Interviewer: The starting design is a 64-residue minibinder against a GIY-YIG domain-containing protein from Cyanophyceae.

Starting design: QIPYFKEPSKKEAKESIDKIVKIIEKRAKSGDPEIVKEFAENLSNFLLESYEKNGLLLIDLDDD

Target: MTEFIDPFKLPYVDLLDRKNLPNCPAIYFAIDSQNRVLYVGQATNLATRWKNHRRVYQLQEINKDSLVRIAWQPWTLEDLSEAERYFINNSKKDLK

Structure prediction before any mutation:
Amino acid sequence: MTEFIDPFKLPYVDLLDRKNLPNCPAIYFAIDSQNRVLYVGQATNLATRWKNHRRVYQLQEINKDSLVRIAWQPWTLEDLSEAERYFINNSKKDLK
Amino acid sequence: QIPYFKEPSKKEAKESIDKIVKIIEKRAKSGDPEIVKEFAENLSNFLLESYEKNGLLLIDLDDD
């Protein structure tokens, strides 16, 4: 089964860099540096969703004490190729 | 705990998990039903285990 991927191994951006999230439908996870899952959601466009996410202020407060990252998995098979190209083009994610 | 996240009860956490799982199942309507069902089961198990181990989960899952 290739649909579910361990959220701790998903590609991610730091909360402060959320503008770099891809324009694809996805399930996403807000996770802190202790691997606590703070929030789970889905979006039809991940980048748009996180521009003014209703929880961003709560997550920013947590981010002060425990670095928060936004991890995502593209959910529809039709959108996997776009997300894969985003991963390839953002090799900085591998420097974690 | 985390200052702006009030820890939900176990019942509230399960309801939130079920809600996001159903939204994801709905969005995967073009996929294979067996693959969607396996994904939903794995996601639900992951979220429940994370809640049980760390005591933290989702307050609001309505993200469309």

How does it sit?

Designer: Its second helix lays F39, L43, F46 and L47 across a hydrophobic patch that includes target F4, F8, I27, F29 and V40. The first helix meets target Q42 and W75, while the tail reaches target Y39 and R55. All structures and binding effects here come from computation, not experiment.

Interviewer: Say whether the binder replacements I24R/E38V raise binding.

Designer: They don't; predicted binding falls sharply, and no reliable pose emerges. I24 rests against target W75, while E38 has no stable contact. A charge at that hydrophobic spot is the likelier cause, though this round doesn't separate the two.

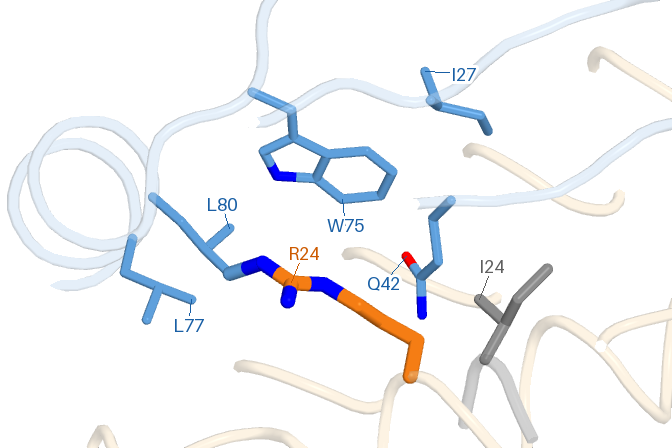
I24R, old side chain gray and new orange, with target I27, Q42, W75, L77 and L80 in blue. Dashes in these pictures mark polar contacts in a single prediction; the text counts only contacts that most of the models share.

Interviewer: Can I order Y4F/S50Q without worrying about losing binding?

Designer: Yes, binding is predicted to improve, so this becomes the reference, the design we build on and compare against. The longer Q50 reaches target F8 and V37, while binder F4 keeps touching target Q58 but loses a backbone hydrogen bond. The pose shifts, and binder D60 trades its salt bridge with target R55 for hydrogen bonds to Y28, Y39 and the V40 backbone.

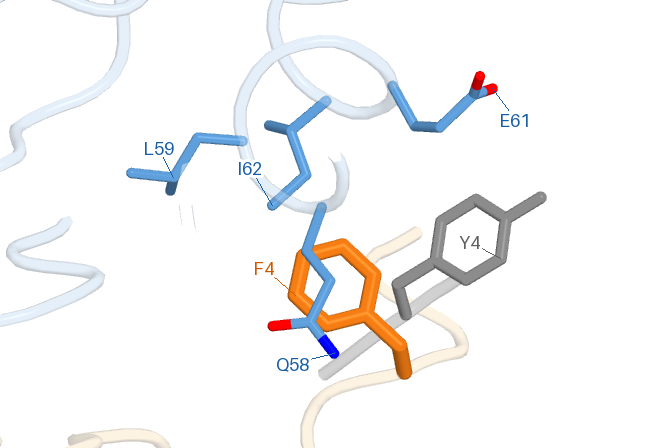
Y4F beside target Q58, L59, E61 and I62.

Interviewer: Is it correct to say that F4Y/D32N outperforms the reference?

Designer: No, predicted performance is on par. The restored tyrosine lies against target E61 and I62, and position 32 still has no lasting contact. The hydroxyl seems unimportant, which points to S50Q for the previous gain.

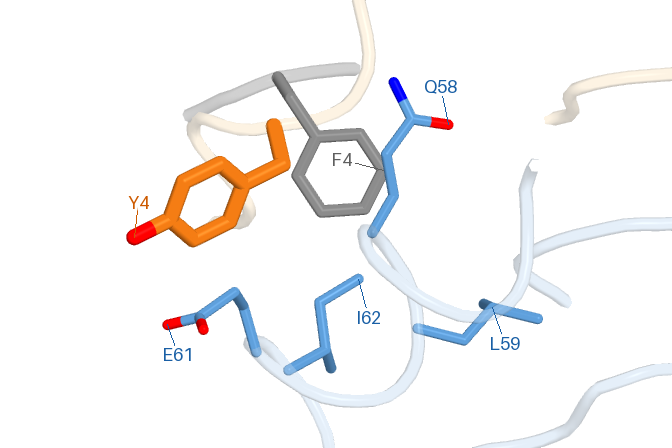
F4Y beside target Q58, L59, E61 and I62.

Interviewer: Is the interaction likely to be reinforced by I35K?

Designer: No, it is predicted to stay as is. Isoleucine only grazes target T2 and L77, and lysine leans on target M1. This peripheral position apparently tolerates a charge.

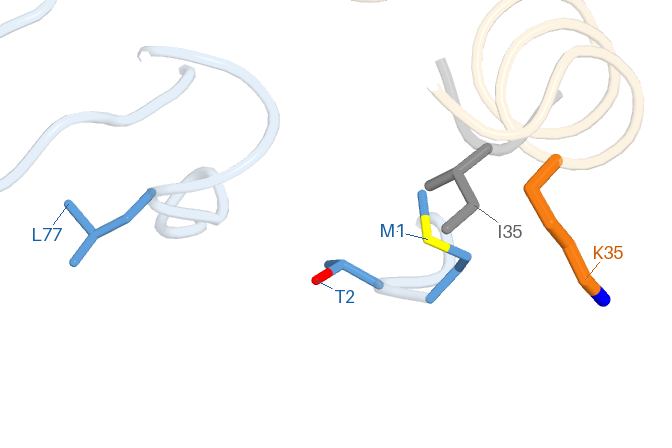
I35K near target M1, T2 and L77.

Interviewer: Say whether I20F raises binding.

Designer: It does in the prediction, and it joins the reference. Isoleucine hardly reaches target Q42, whereas phenylalanine covers target I27, V40, G41 and Q42. The larger ring probably fills spare room over those strands, where glycine leaves the backbone accessible.

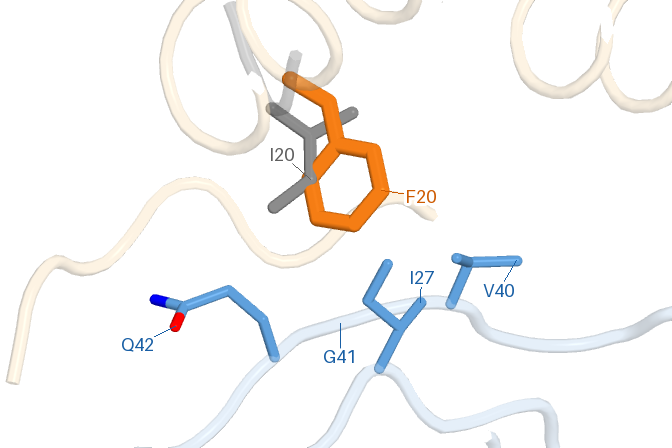
I20F with target I27, V40, G41 and Q42.

Interviewer: Can I order L47R/L58E/D60V without losing binding?

Designer: No, expect a large drop, with no dependable pose. In the reference, L47 touches target V40, L58 pairs with the backbone of that strand, and D60 bonds to target Y28, Y39 and R49. Arginine brings charge to a greasy contact, and valine removes the carboxylate. Either could hurt, and L58E's share is unknown.

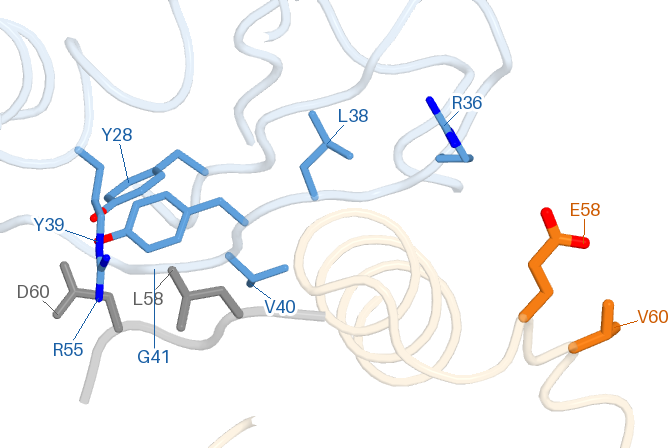
D60V and L58E laid onto the earlier design's pose, near target Y28, L38, Y39, V40 and R55.

Interviewer: Is it correct that R27K/D64Q outperforms the reference?

Designer: No, they are modelled as on par. K27 settles against target Q42, which arginine only brushes. Position 64 moves from target A43 and T44 to R49, giving up a hydrogen bond.

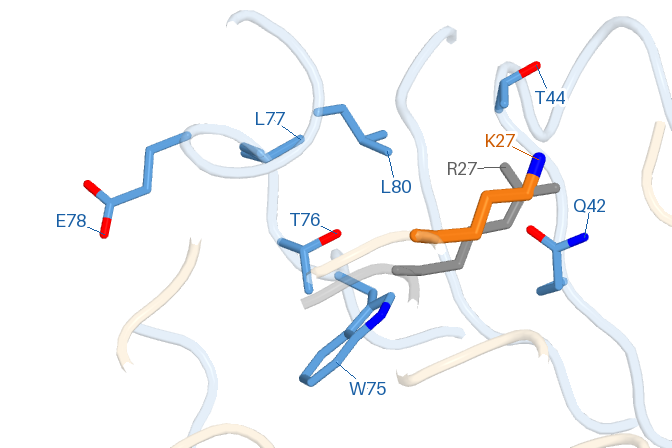
R27K near target Q42, W75, L77 and E78.

Interviewer: Is I2L/R27K/L58E likely to reinforce the interaction?

Designer: Yes, it is predicted to, and all three carry forward. E58 keeps the backbone pairing with target L38 and V40 and adds salt bridges to target R54 and R55. K27 hydrogen-bonds to target Q42, while position 2 lets go of target L38 and I62. An acid beside two arginines is an appealing explanation, but it isn't isolated.

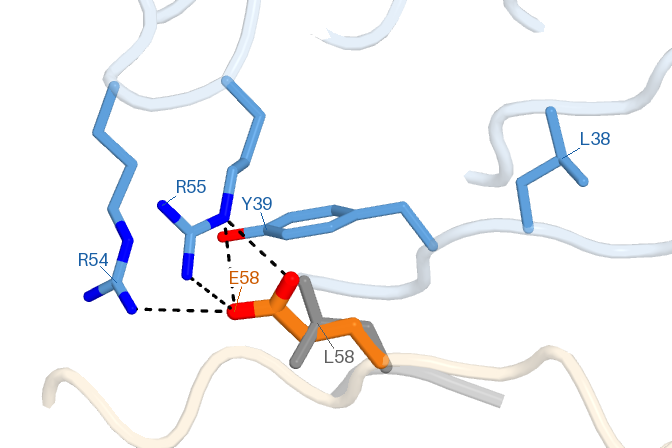
L58E with target L38, Y39, R54 and R55.

Interviewer: Say whether F4G/N42S raises binding.

Designer: It doesn't; computed binding is flat. Glycine gives up most of the contact with target Q58, and serine touches target F4 as asparagine does. The binder's ring at position 4 looks dispensable.

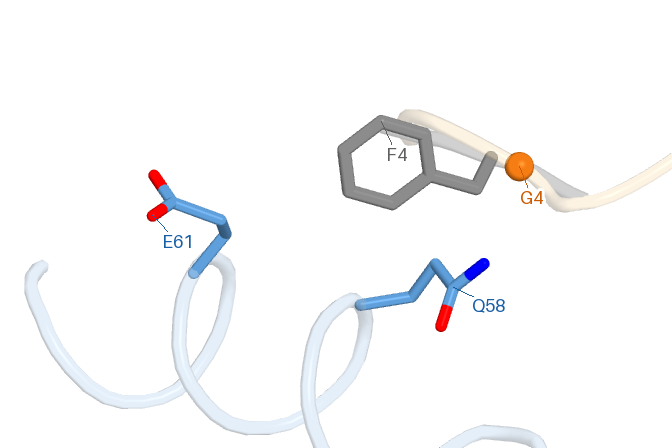
F4G beside target Q58 and E61.

Interviewer: Can I order G31Q without losing binding?

Designer: Yes, predicted binding holds steady. Glycine skims target M1 and D79, while glutamine rests on target L77 and hydrogen-bonds to its backbone. The contacts don't explain why that brings no gain, and the reference keeps glycine.

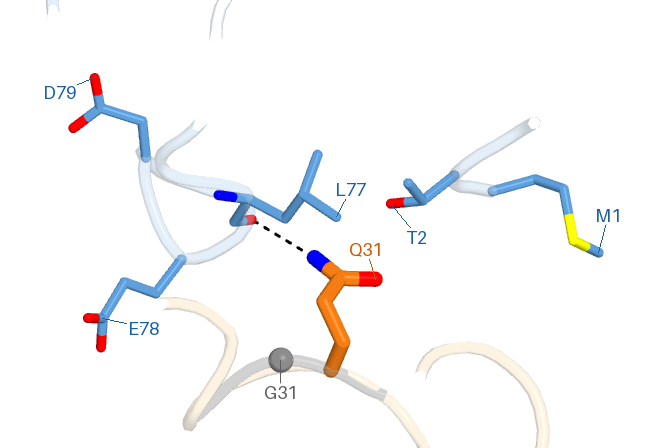
G31Q near target M1, L77, E78 and D79.

Interviewer: Is it correct that L57K/D60P outperforms the reference?

Designer: No, it is predicted to underperform badly. K57 loses leucine's contact with target V37. Proline touches target V40 and G41, but has neither a carboxylate nor a backbone NH, and the bonds to target Y28, Y39, R49 and V40 disappear. Binder E58 also loses its backbone bond to target L38, suggesting the strand pairing frays.

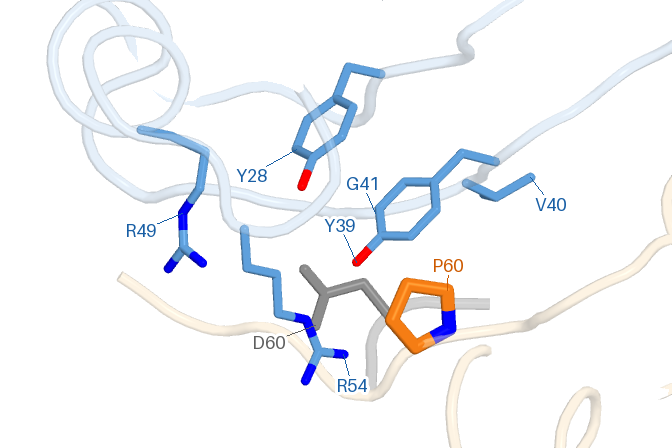
D60P with target Y28, Y39, V40, G41 and R49.

Interviewer: Is the interaction likely to be reinforced by F20Q/S30K?

Designer: No, it is severely undermined in the prediction. Q20 retains none of the ring's packing on the target strands. K30 loses serine's hydrogen bond to the target D79 backbone and its contact with target L80. Losing the ring probably matters, given its earlier benefit, but both may contribute.

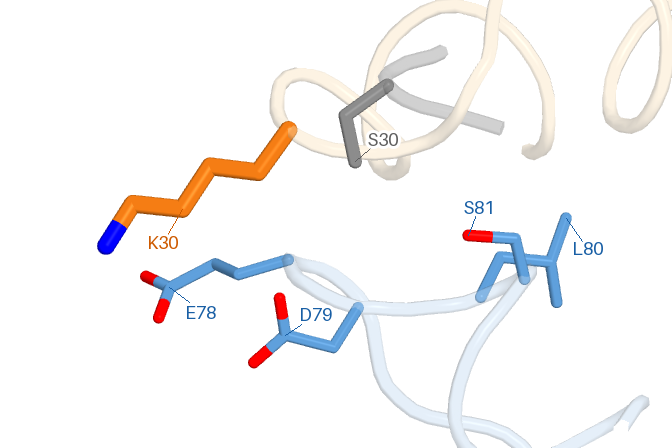
S30K beside target E78, D79, L80 and S81.

Interviewer: Say whether I23S/F46W/D60F raises binding.

Designer: It doesn't; it lowers predicted binding. S23 swaps packing for a hydrogen bond at target Q42, and W46 touches the same residues as phenylalanine. F60 keeps the backbone bond to target V40 but loses the polar links to target Y28, Y39 and R49. I suspect that loss, without clearing the other replacements.

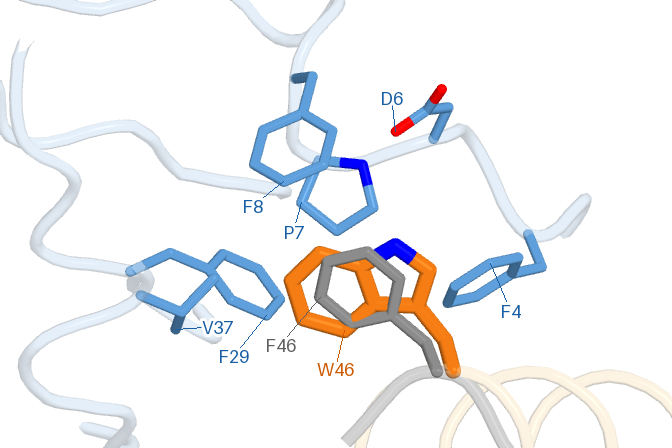
F46W with target F4, P7, F8, F29 and V37.

Interviewer: Can I order F4Y/L56G/D64Q without losing binding?

Designer: Yes, binding is expected to hold steady. Tyrosine keeps target Q58 and adds I62, while positions 56 and 64 make only glancing contact before and after. They seem to bear little load.

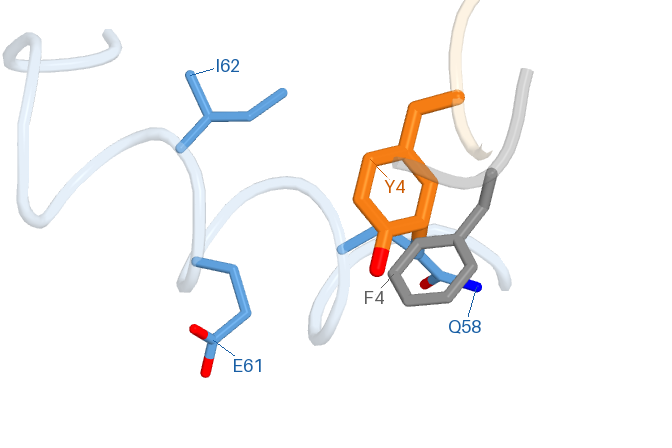
F4Y beside target Q58, E61 and I62.

Interviewer: Is it correct that A28S/G31Q outperforms the reference?

Designer: Correct, it is predicted to, and it becomes the new reference. Where alanine simply touches target W75, serine hydrogen-bonds to it. Q31 lies against that ring and bonds to the target T76 backbone, and binder K27 gains backbone pairing with target E78. Since G31Q alone is neutral, S28 appears to make the difference, by itself or together with Q31.

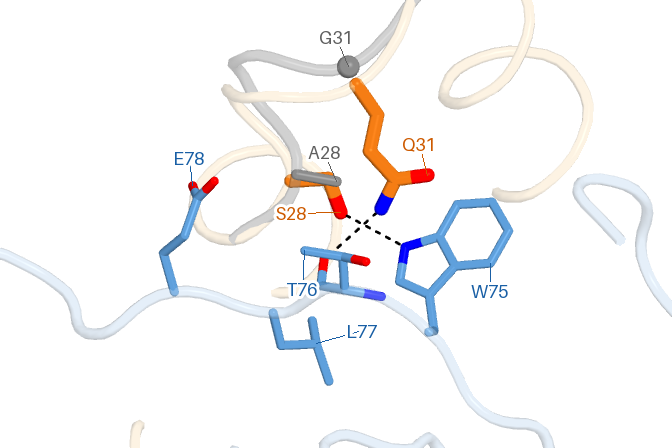
A28S and G31Q with target W75, T76, L77 and E78, the old binder laid onto the new pose.

Interviewer: Is P3K/F4Y/K27R likely to reinforce the interaction?

Designer: No, the prediction leaves it as is. Positions 3 and 4 have little or no contact either way. Arginine preserves the hydrogen bond to target Q42 and the pairing with target E78, so either long, basic side chain seems to serve.

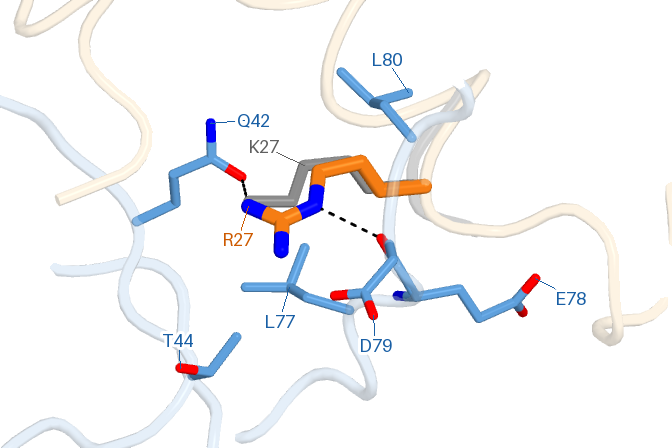
K27R near target Q42, L77, E78 and L80.

Interviewer: Say whether L43F/L61I raises binding.

Designer: It doesn't; modelled binding drops steeply. F43 adds target I27 to leucine's partners, target F4 and F29, while position 61 goes from no stable contact to a faint one. Binder K29 and S30 lose backbone bonds to target E78. The ring may wedge the binder out of place, or the branched isoleucine may disturb the tail.

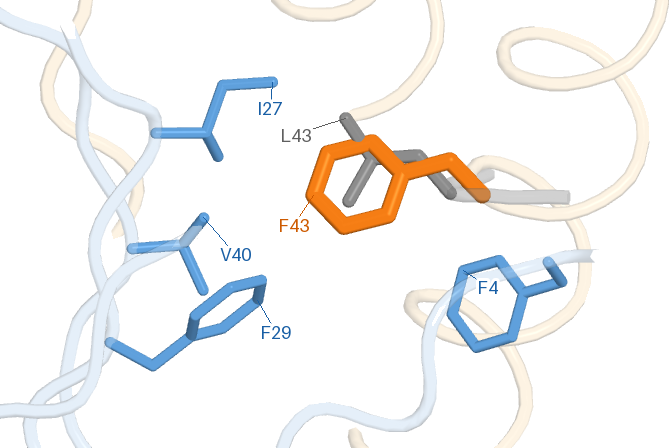
L43F with target F4, I27, F29 and V40.

Interviewer: Can I order Q31L without losing binding?

Designer: Yes, expect it to hold steady. Leucine lies against target W75 and T76 without glutamine's hydrogen bond, so that bond seems optional. The reference keeps Q31.

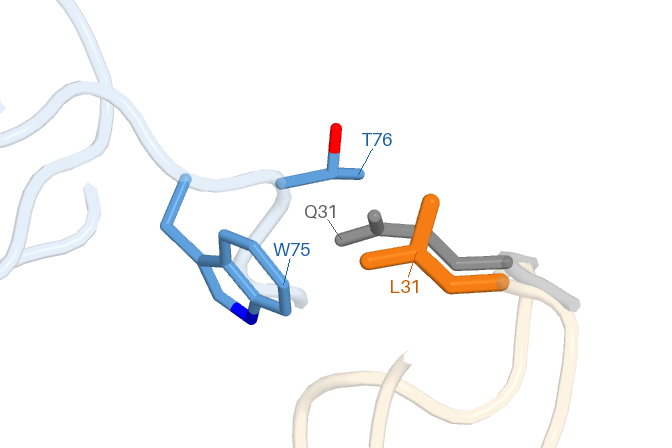
Q31L beside target W75 and T76.

Interviewer: Is it correct that L2I/K27Q/D60M outperforms the reference?

Designer: No, it falls far short in the prediction. I2 picks up target I62, but Q27 loses lysine's bonds to target Q42 and E78 and its packing along that loop. M60 keeps backbone pairing with target V40 while forfeiting aspartate's side-chain bonds. Weakening two separate anchors could explain the size of the drop.

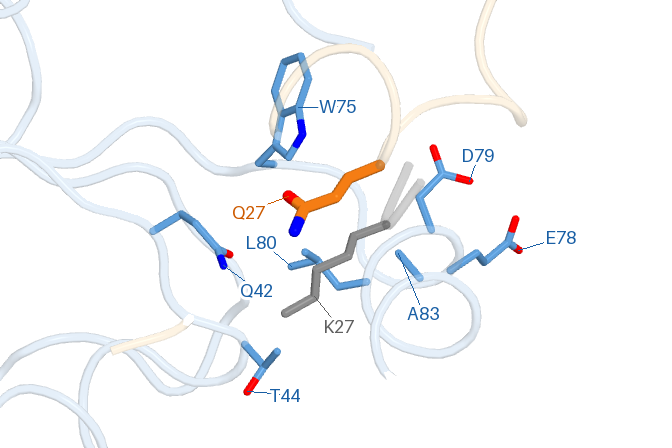
K27Q near target Q42, W75, E78, D79 and L80.

Interviewer: Which design comes out best overall?

Designer: The one carrying I2L/Y4F/I20F/R27K/A28S/G31Q/S50Q/L58E. It is predicted to bind far better than the start, and its interface is modelled with confidence.

Final design: QLPFFKEPSKKEAKESIDKFVKIIEKKSKSQDPEIVKEFAENLSNFLLEQYEKNGLLEIDLDDD

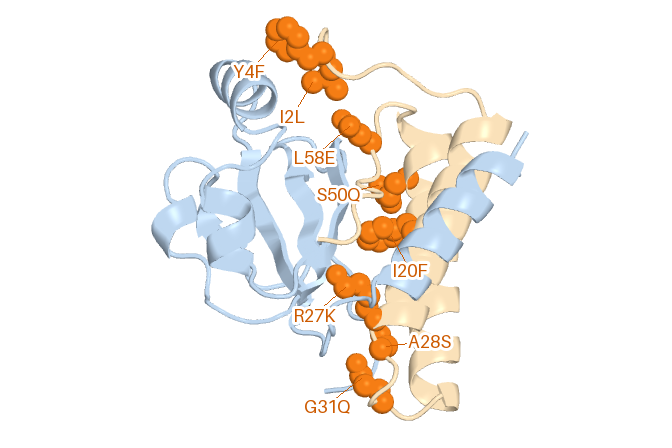
The final complex, target pale blue and binder pale orange, with side chains that differ from the start as orange spheres.

Interviewer: What does this target want from a binder?

Designer: The predictions favor a hydrophobic center with polar anchors on either side. In the center, an aromatic ring at binder position 20, over target V40, G41 and Q42, has the clearest support. Binder F39, L43, F46 and L47 cover the neighboring patch, with the longer polar Q50 at its edge.

On one side, they favor an acidic tail paired with the target strand, with binder E58 facing target R55 and binder D60 engaging target Y28, Y39 and R49. On the other, they favor a long, basic residue at binder position 27, alongside target Q42 and E78, and a small hydroxyl at 28 for target W75.

They disfavor charge at binder positions 24 and 47, extra bulk at 43, glutamine at 20 or 27, and nonpolar residues at 60, though each warning comes from combined replacements. Binder positions 4, 35 and 64 appear tolerant, with little predicted gain from the changes tried.